Tuning an antibody Fv against a Ferruginibacter DUF4926 protein

The starting design is an antibody Fv of 241 residues, modelled with loops from both VH and VL resting on a small DUF4926 domain-containing protein from Ferruginibacter. VH covers several of the target's strands and the edge of a helix, while VL mostly meets a long, highly charged loop.

The target sequence: MKYSTGQIVTLLNTEYKPAGRAVICRYEKNSHKYEVDFIYPDREKADKITVPEERLILVSDYVHS

The starting design: VH: QVQLVQSGAEVKKPGSSVKVSCKASGGSISNYVISWVRQAPGQGLEWMGWIIPVDGYTNYAQKFQGRVIITADESSNTAYMELNSLKSEDTAVYYCAKLQGPEDDDDEDYYNPGLGIWGQGTMVTVSS VL: DIVLTQTPLSLPVSLGDQASISCRSSQSLLDSDGDNDLHWYLQKPGQSPKLLIYKASNRASGVPDRFSGSGSGTDFTLKISRVEAEDLGVYFCSQSSRYLRATFGAGTKLELK

Here is the predicted structure of the unmutated complex.
């Protein structure tokens, strides 16, 4: 398991481009996917989604690349 | 386990500023939200804002917007809260706090959005 | 802004009593997963707050099972089945529903009769 619950990551969209910050809510062992909650200060908290690990990167990796 | 240690008590005059530090040990704070909460004597808890240290992204309570500046320094594993234009009503204990990270990578840890790790608090007294 | 209203503000008890503290939210705290973003803290005199319950009903690590949380939407309750001396202090409810922007109830002081 690469990411810990409560950790902030960068979520990638379906084109694998940065979409924003998300918090790791849960790891689903059977599907090998993460449930994340999208952090967006000017929107409603409604964007919980489950994505494969490949749709997530460290915030530091985005900032440095 | 992560521990948060804050700078010492301060006495300030009205109109001045204070900057409180919150140094972490036992784990990196870079990828976690660090929150600042204050408590006036005999009063309840009041959230001030938070920061994501790795990129400096902040979110402030409306009441403090324009007076509070929250920053972080990843190299020292330290977050800072600066409050400007101090008034006597800003006399309070100021806390930094963090979501608790998992203890074991194999756990099916349920997401805990509560503030599980708190600094010891910093008393700031504003008086003439 | 979400407002949390705690009742009672003061709760005198004898050791061994059951205690019950209420928290009402001005807006529903239920998220799309069916979780309630309502948390409970205990603050003892001279100490930092300590997380007791997260997401309405989940005990934080190391919290005794005499503490239980319940409720959904706007109405929440913290119960202590048998009050011990170490349980005395001020209890706060807190919400984090919108991007971890917290608000806190005014607190309930649990104190000896």

All structures and binding changes described here are computed, and none has been confirmed by measurement. Residues are numbered sequentially along each chain, without an antibody numbering scheme.

On the VH side, Val33 and Ile52 lie against target Ile8, whose backbone forms a hydrogen bond with that of VH Asn31. VH Tyr32 covers target Gly6 and Gln7, VH Trp50 meets target Ile39, and the tip of CDR-H2 reaches target Arg21 and Val59. In CDR-H3, VH Tyr111 lies across target Gly6, Val23 and Cys25. VL Tyr99 follows the target loop from Ile39 to Glu44, and VL Asp31 and Asp33 pair with target Lys48.

Each step makes one swap in the template, meaning the best design so far.

What does VH Glu108→Pro do? The glutamate sits in CDR-H3 and has no consistent contact with the target. The swap is predicted to be harmless but brings no gain, so the template stays. The backbone at VH Pro108 now makes a hydrogen bond to target Thr5, a reminder that a new contact need not improve a design.

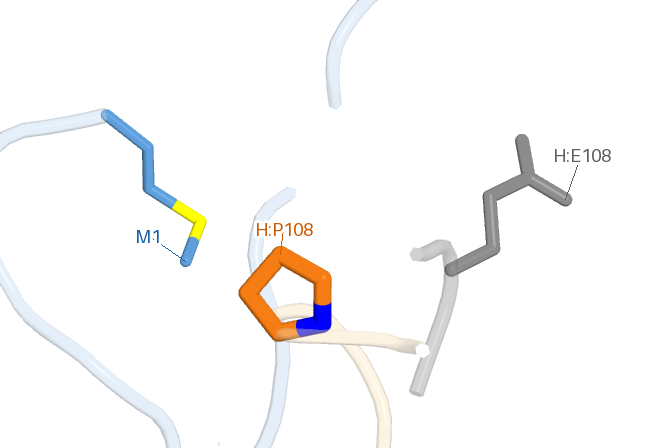
VH Glu108→Pro near target Met1, with the old binder laid onto the new pose; the old side chain is gray, the new one orange and the target blue. These views use one predicted model apiece and draw its polar contacts as dashes; the text goes by what most predictions agree on, which may be fewer bonds.

How about VL Asp31→Glu, which lengthens a CDR-L1 side chain that forms a salt bridge with target Lys48? Predicted binding is about the same, and the swap is not kept. The glutamate only grazes target Lys45, while VL Asp35 picks up a salt bridge to target Lys48. This loop probably has enough acidic residues for one to cover for another.

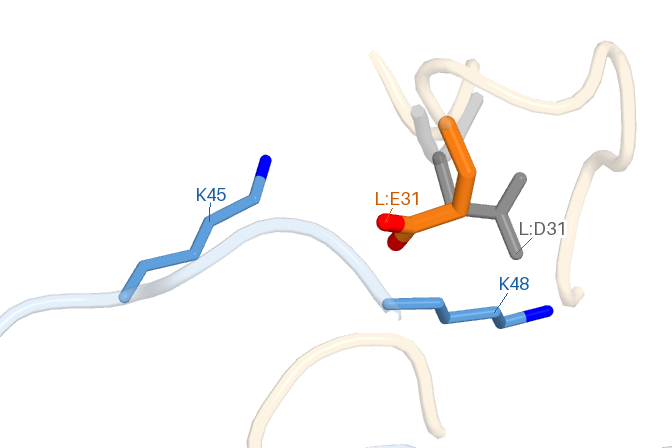
VL Asp31→Glu with target Lys45 and Lys48.

Does VH Tyr57→Phe make a difference? This CDR-H2 tyrosine rests against target Arg21 and Pro41. Removing its hydroxyl is predicted to leave binding much as it was, and the template keeps tyrosine. Phenylalanine still meets target Arg21 and touches Tyr40 in place of Pro41, which suggests that the hydroxyl contributes little.

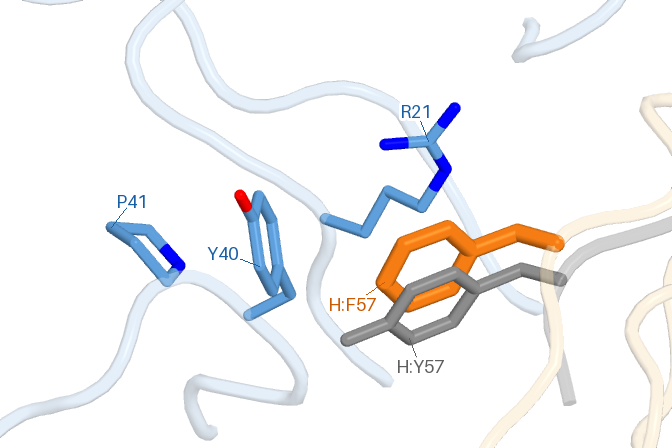
VH Tyr57→Phe with target Arg21, Tyr40 and Pro41.

What happens with VH Val54→Pro? The valine, also in CDR-H2, leans on Val59 and Ser60 in the target's helix. Proline is predicted to diminish binding sharply and is rejected. The Fv can no longer be placed on the target with confidence. Proline restricts the backbone and lacks an amide hydrogen, so it may distort the turn that faces the helix.

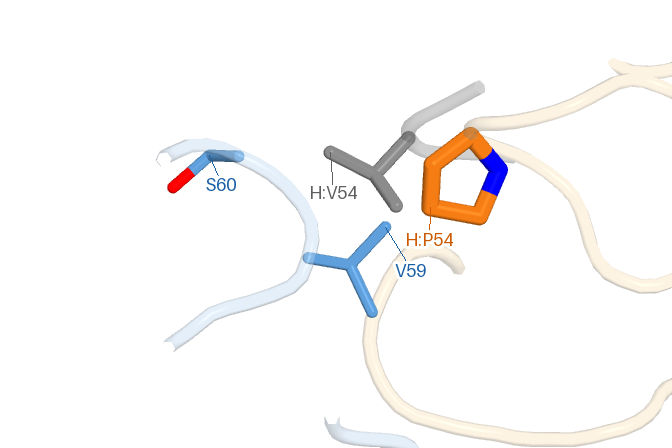
VH Val54→Pro with target Val59 and Ser60.

What if VH Tyr57→Asp replaces the ring beside target Arg21 and Pro41 with a small acid? The change is predicted to be neutral, leaving the template as it is. Aspartate makes only glancing contact with target Arg21 and forms no salt bridge. Either the ring adds little, or a loose attraction between opposite charges makes up for its loss.

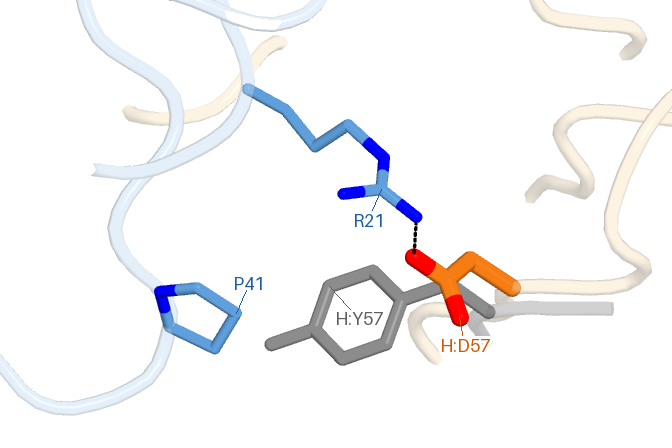
VH Tyr57→Asp with target Arg21 and Pro41.

And VH Tyr57→Leu, which offers the same two target residues a branched hydrophobic side chain? This too is predicted to be harmless, without earning a place in the template. Leucine settles against target Tyr40 instead. The position apparently needs neither an aromatic ring nor the tyrosine's particular contacts.

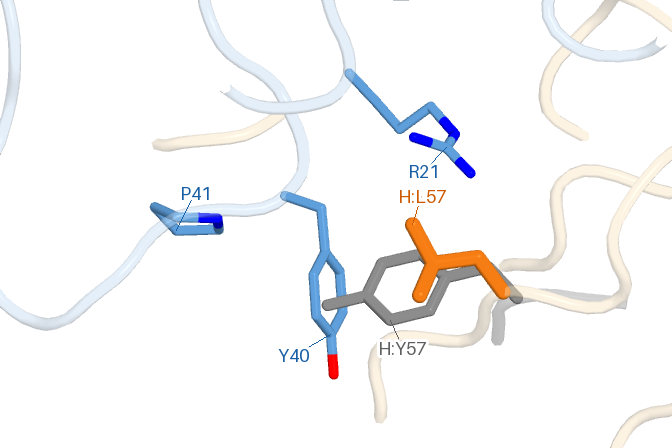
VH Tyr57→Leu with target Arg21, Tyr40 and Pro41.

How does the interface respond to VH Asp55→Val? The CDR-H2 aspartate forms a salt bridge with target Arg21 and touches target Val59. The swap is predicted to be very harmful, and aspartate stays. No reliable binding arrangement emerges for the variant. Valine could in principle suit the hydrophobic neighbor, but it cannot pair with arginine, so the missing salt bridge is the likely cause.

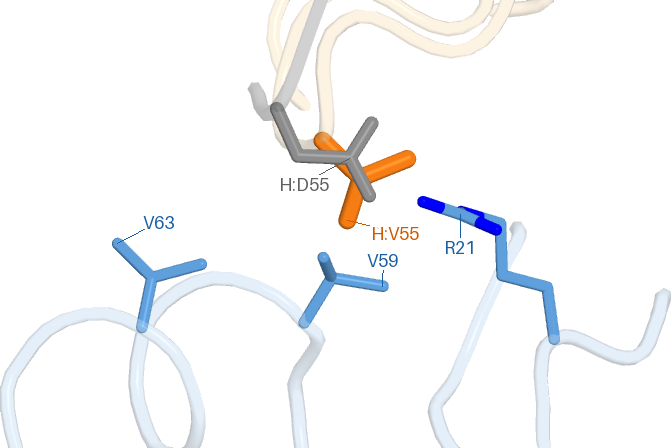
VH Asp55→Val with target Arg21, Val59 and Val63, the variant laid onto the earlier design's pose.

What comes of VH Asn31→Val? This CDR-H1 asparagine holds target Ile8 through a hydrogen bond between their backbones. Valine is predicted to boost binding, and the variant becomes the new template. The hydrogen bond survives, since it does not use the side chain, and valine adds contact with target Gln7. That extra packing may explain the gain. Valine also favors an extended backbone, which could suit a residue bonded to a target strand.

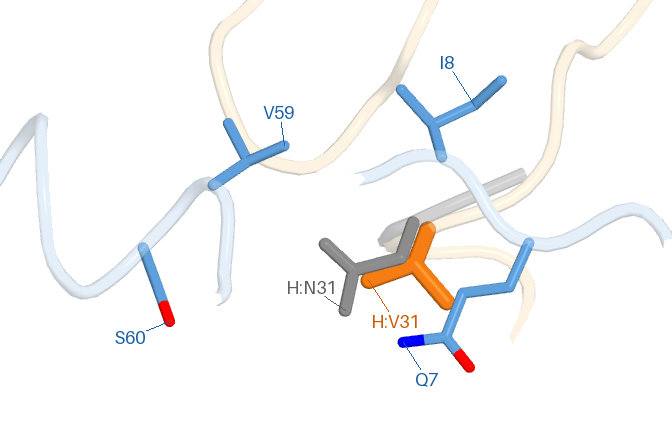
VH Asn31→Val with target Gln7, Ile8, Val59 and Ser60.

With VH Val31 carried forward, what does VL Leu100→Val do? In the template, this CDR-L3 leucine nestles against target Ile39, Tyr40 and Pro41. Shortening it is predicted to diminish binding greatly, so the swap is dropped. The variant's position on the target is too uncertain to read contacts from. Valine is still hydrophobic, but it branches closer to the backbone and probably cannot reach this nonpolar stretch as leucine does.

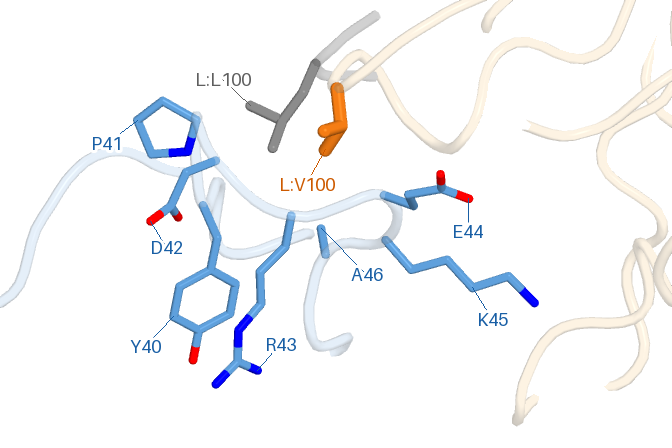
VL Leu100→Val with the target loop from Tyr40 to Ala46.

What about VL Asp37→Phe, at a CDR-L1 position with no regular partner on the target? This step is predicted to be harmful and is not adopted. The phenylalanine just brushes target Lys48. A plausible reading is that it removes negative charge near that lysine and adds bulk that finds little to lie against.

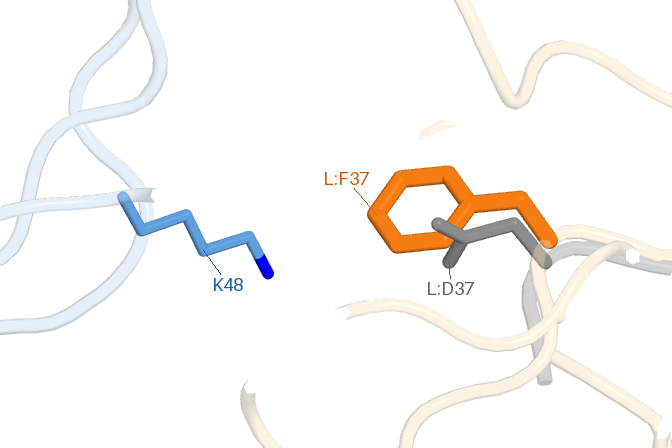
VL Asp37→Phe with target Lys48.

How does VL Arg98→Gln fare? The arginine, in CDR-L3, runs alongside target Arg43, Glu44 and Lys45. Glutamine is predicted to be strongly harmful, and the template keeps arginine. The modelled complex no longer has a trustworthy arrangement. Glutamine is both shorter and uncharged, so this step alone cannot say whether shape or charge matters more.

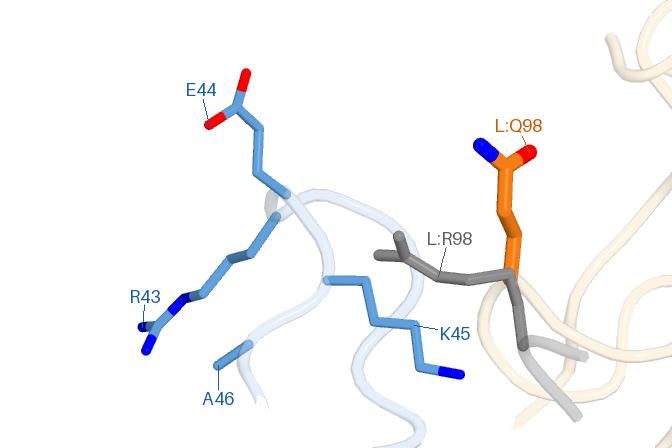
VL Arg98→Gln with target Arg43, Glu44, Lys45 and Ala46.

Does VH Pro102→Glu shift anything? In the template, this CDR-H3 proline makes only faint contact with target Thr5. Binding is predicted to be essentially unchanged, and proline remains. The glutamate finds no lasting partner on the target, which suggests that little depends on this side chain.

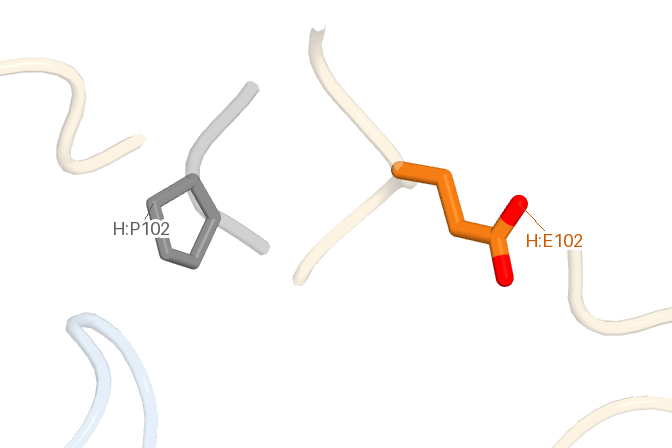
VH Pro102→Glu, with the old binder laid onto the new pose and no target residue close enough to draw.

What follows from VL Ala102→Ile, enlarging a CDR-L3 residue that does not engage the target? The added bulk is predicted to be harmless, though it is not carried forward. Isoleucine does not engage the target either. There seems to be room for it, but nothing useful within its reach.

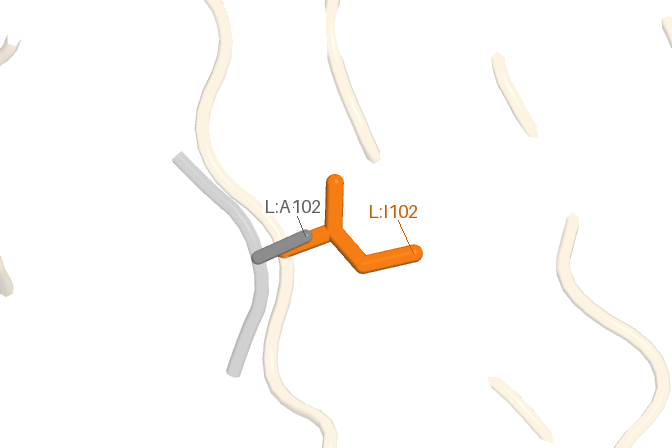
VL Ala102→Ile, with no target residue near enough to show.

What does VL Arg98→Lys do, keeping a positive charge where arginine lies along target Arg43, Glu44 and Lys45? It is predicted to diminish binding severely and is discarded. Lysine keeps no consistent contact with the target. Taken with the glutamine result, this suggests that charge alone is not enough, and that arginine's length or its flat guanidinium group is what fits here.

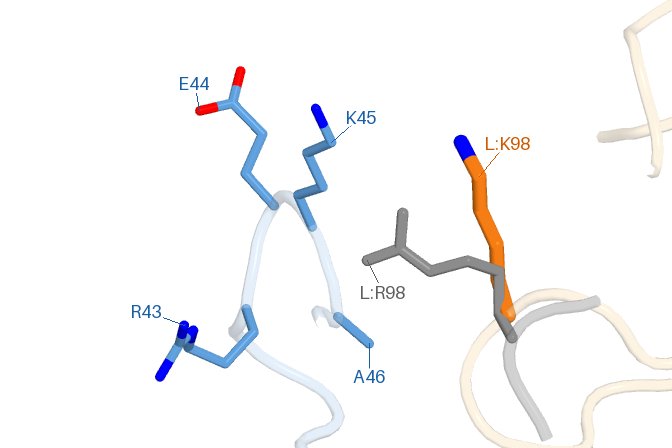
VL Arg98→Lys with target Arg43, Glu44, Lys45 and Ala46.

What about the neighboring swap, VL Ser97→Asp? The serine has no persistent target contact in the template. Aspartate is predicted to be very harmful, so serine stays. The new residue makes no steady contact either, but others shift. VH Tyr111 gains a backbone hydrogen bond with target Cys25, and VL Arg98 gains a salt bridge with target Asp37 and a hydrogen bond to the backbone of target Ala46. Meanwhile, VH Leu99 loses contact with target Gly6. These changes do not explain so large a setback, though the added charge may sit poorly within CDR-L3.

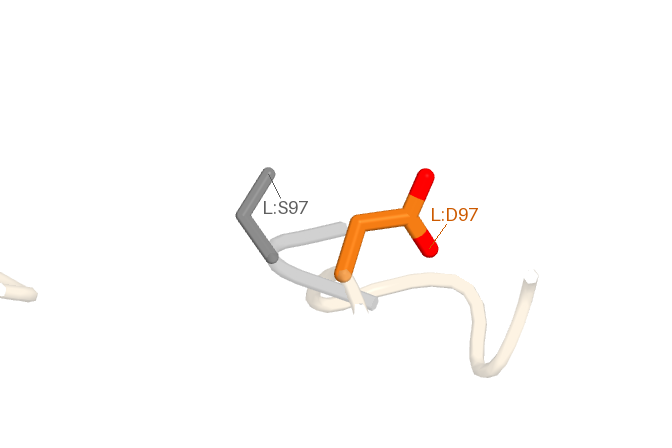
VL Ser97→Asp, with no target residue within drawing range.

Back in CDR-H2, what happens when VH Tyr57→Arg replaces the ring that rests on target Arg21 and Pro41? Arginine is predicted to diminish binding steeply, and the template again keeps tyrosine. The variant cannot be positioned on the target with any certainty. Since phenylalanine, aspartate and leucine are all tolerated here, losing tyrosine is unlikely to be the problem. More probably, a long, positive side chain is repelled by target Arg21 or disturbs its salt bridge with VH Asp55.

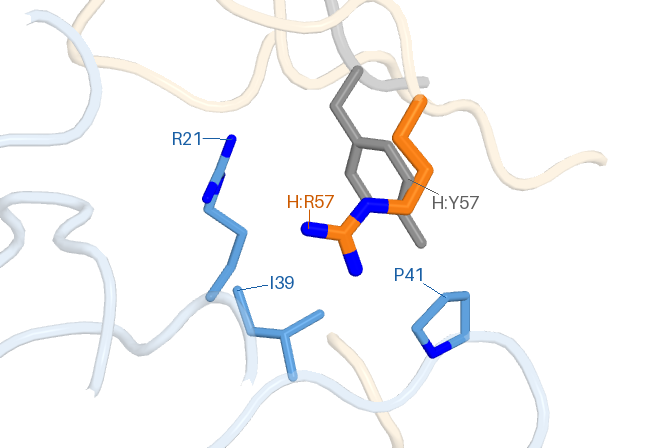
VH Tyr57→Arg with target Arg21, Ile39 and Pro41.

How does VH Gly101→Gln play out? The glycine lies in CDR-H3 and has no regular contact with the target. The swap is predicted to be helpful, and it joins the template. Glutamine has no regular target contact of its own, but farther along the loop VH Tyr111 gains a hydrogen bond between its backbone and that of target Cys25. Replacing a flexible glycine may steady the loop in a shape that allows this. The same bond appears with VL Ser97→Asp, however, so it does not guarantee a better design.

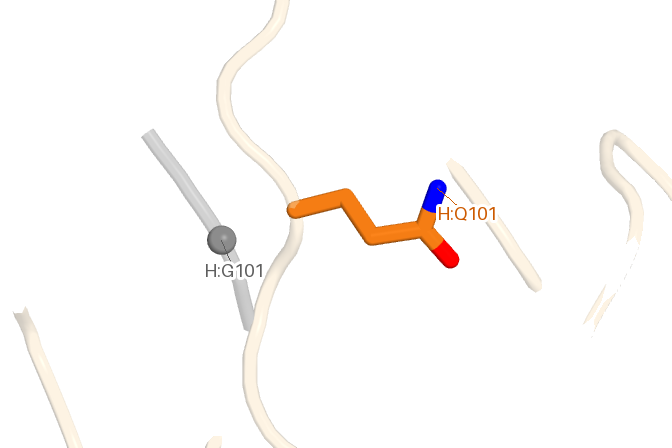
VH Gly101→Gln, with no target residue close enough to appear.

The best design overall carries two swaps, VH Asn31→Val and VH Gly101→Gln. It is predicted to bind far better than the starting design, with moderate confidence in the modelled interface.

The final design: VH: QVQLVQSGAEVKKPGSSVKVSCKASGGSISVYVISWVRQAPGQGLEWMGWIIPVDGYTNYAQKFQGRVIITADESSNTAYMELNSLKSEDTAVYYCAKLQQPEDDDDEDYYNPGLGIWGQGTMVTVSS VL: DIVLTQTPLSLPVSLGDQASISCRSSQSLLDSDGDNDLHWYLQKPGQSPKLLIYKASNRASGVPDRFSGSGSGTDFTLKISRVEAEDLGVYFCSQSSRYLRATFGAGTKLELK

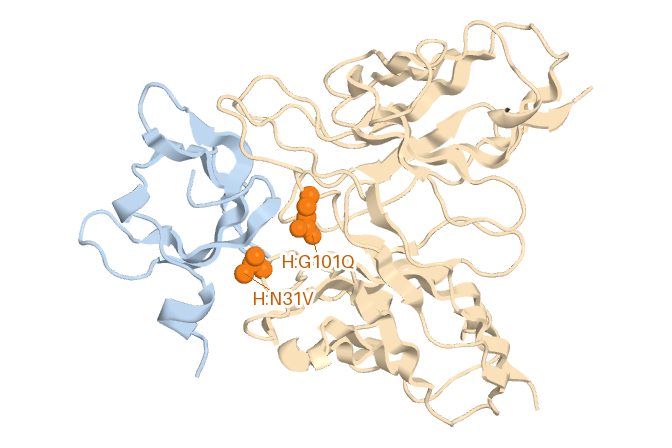
The whole final complex, with the target in pale blue, the Fv in pale orange and the side chains of VH Val31 and Gln101 as orange spheres.

So what does this target want from a binder? Along its strands, the predictions favor backbone hydrogen bonds with hydrophobic or aromatic side chains around them. VH Val31 bonds to target Ile8 and lies against Gln7, while VH Tyr111 bonds to target Cys25 and covers Val23. Glutamine is preferred to glycine at VH position 101, possibly for the sake of loop shape. VH Tyr32, Val33, Trp50, Ile52 and Tyr111 and VL Tyr99 supply much of the modelled contact, though no swap tests them.

Around target Arg21, the predictions favor an acid at VH position 55, with valine beside it at position 54 to meet the helix. VH position 57 accepts aromatic, aliphatic or acidic side chains. The choices to avoid in this loop are proline at 54, valine at 55 and arginine at 57.

Along the target's charged loop, the predictions favor acidic CDR-L1 residues near target Lys48 and a closely fitted CDR-L3, with a small serine at VL position 97, arginine at 98 and the hydrophobic reach of leucine at 100. They argue against phenylalanine at VL position 37 and aspartate at 97, and against shortening VL Arg98 or Leu100, even to side chains as similar as lysine and valine.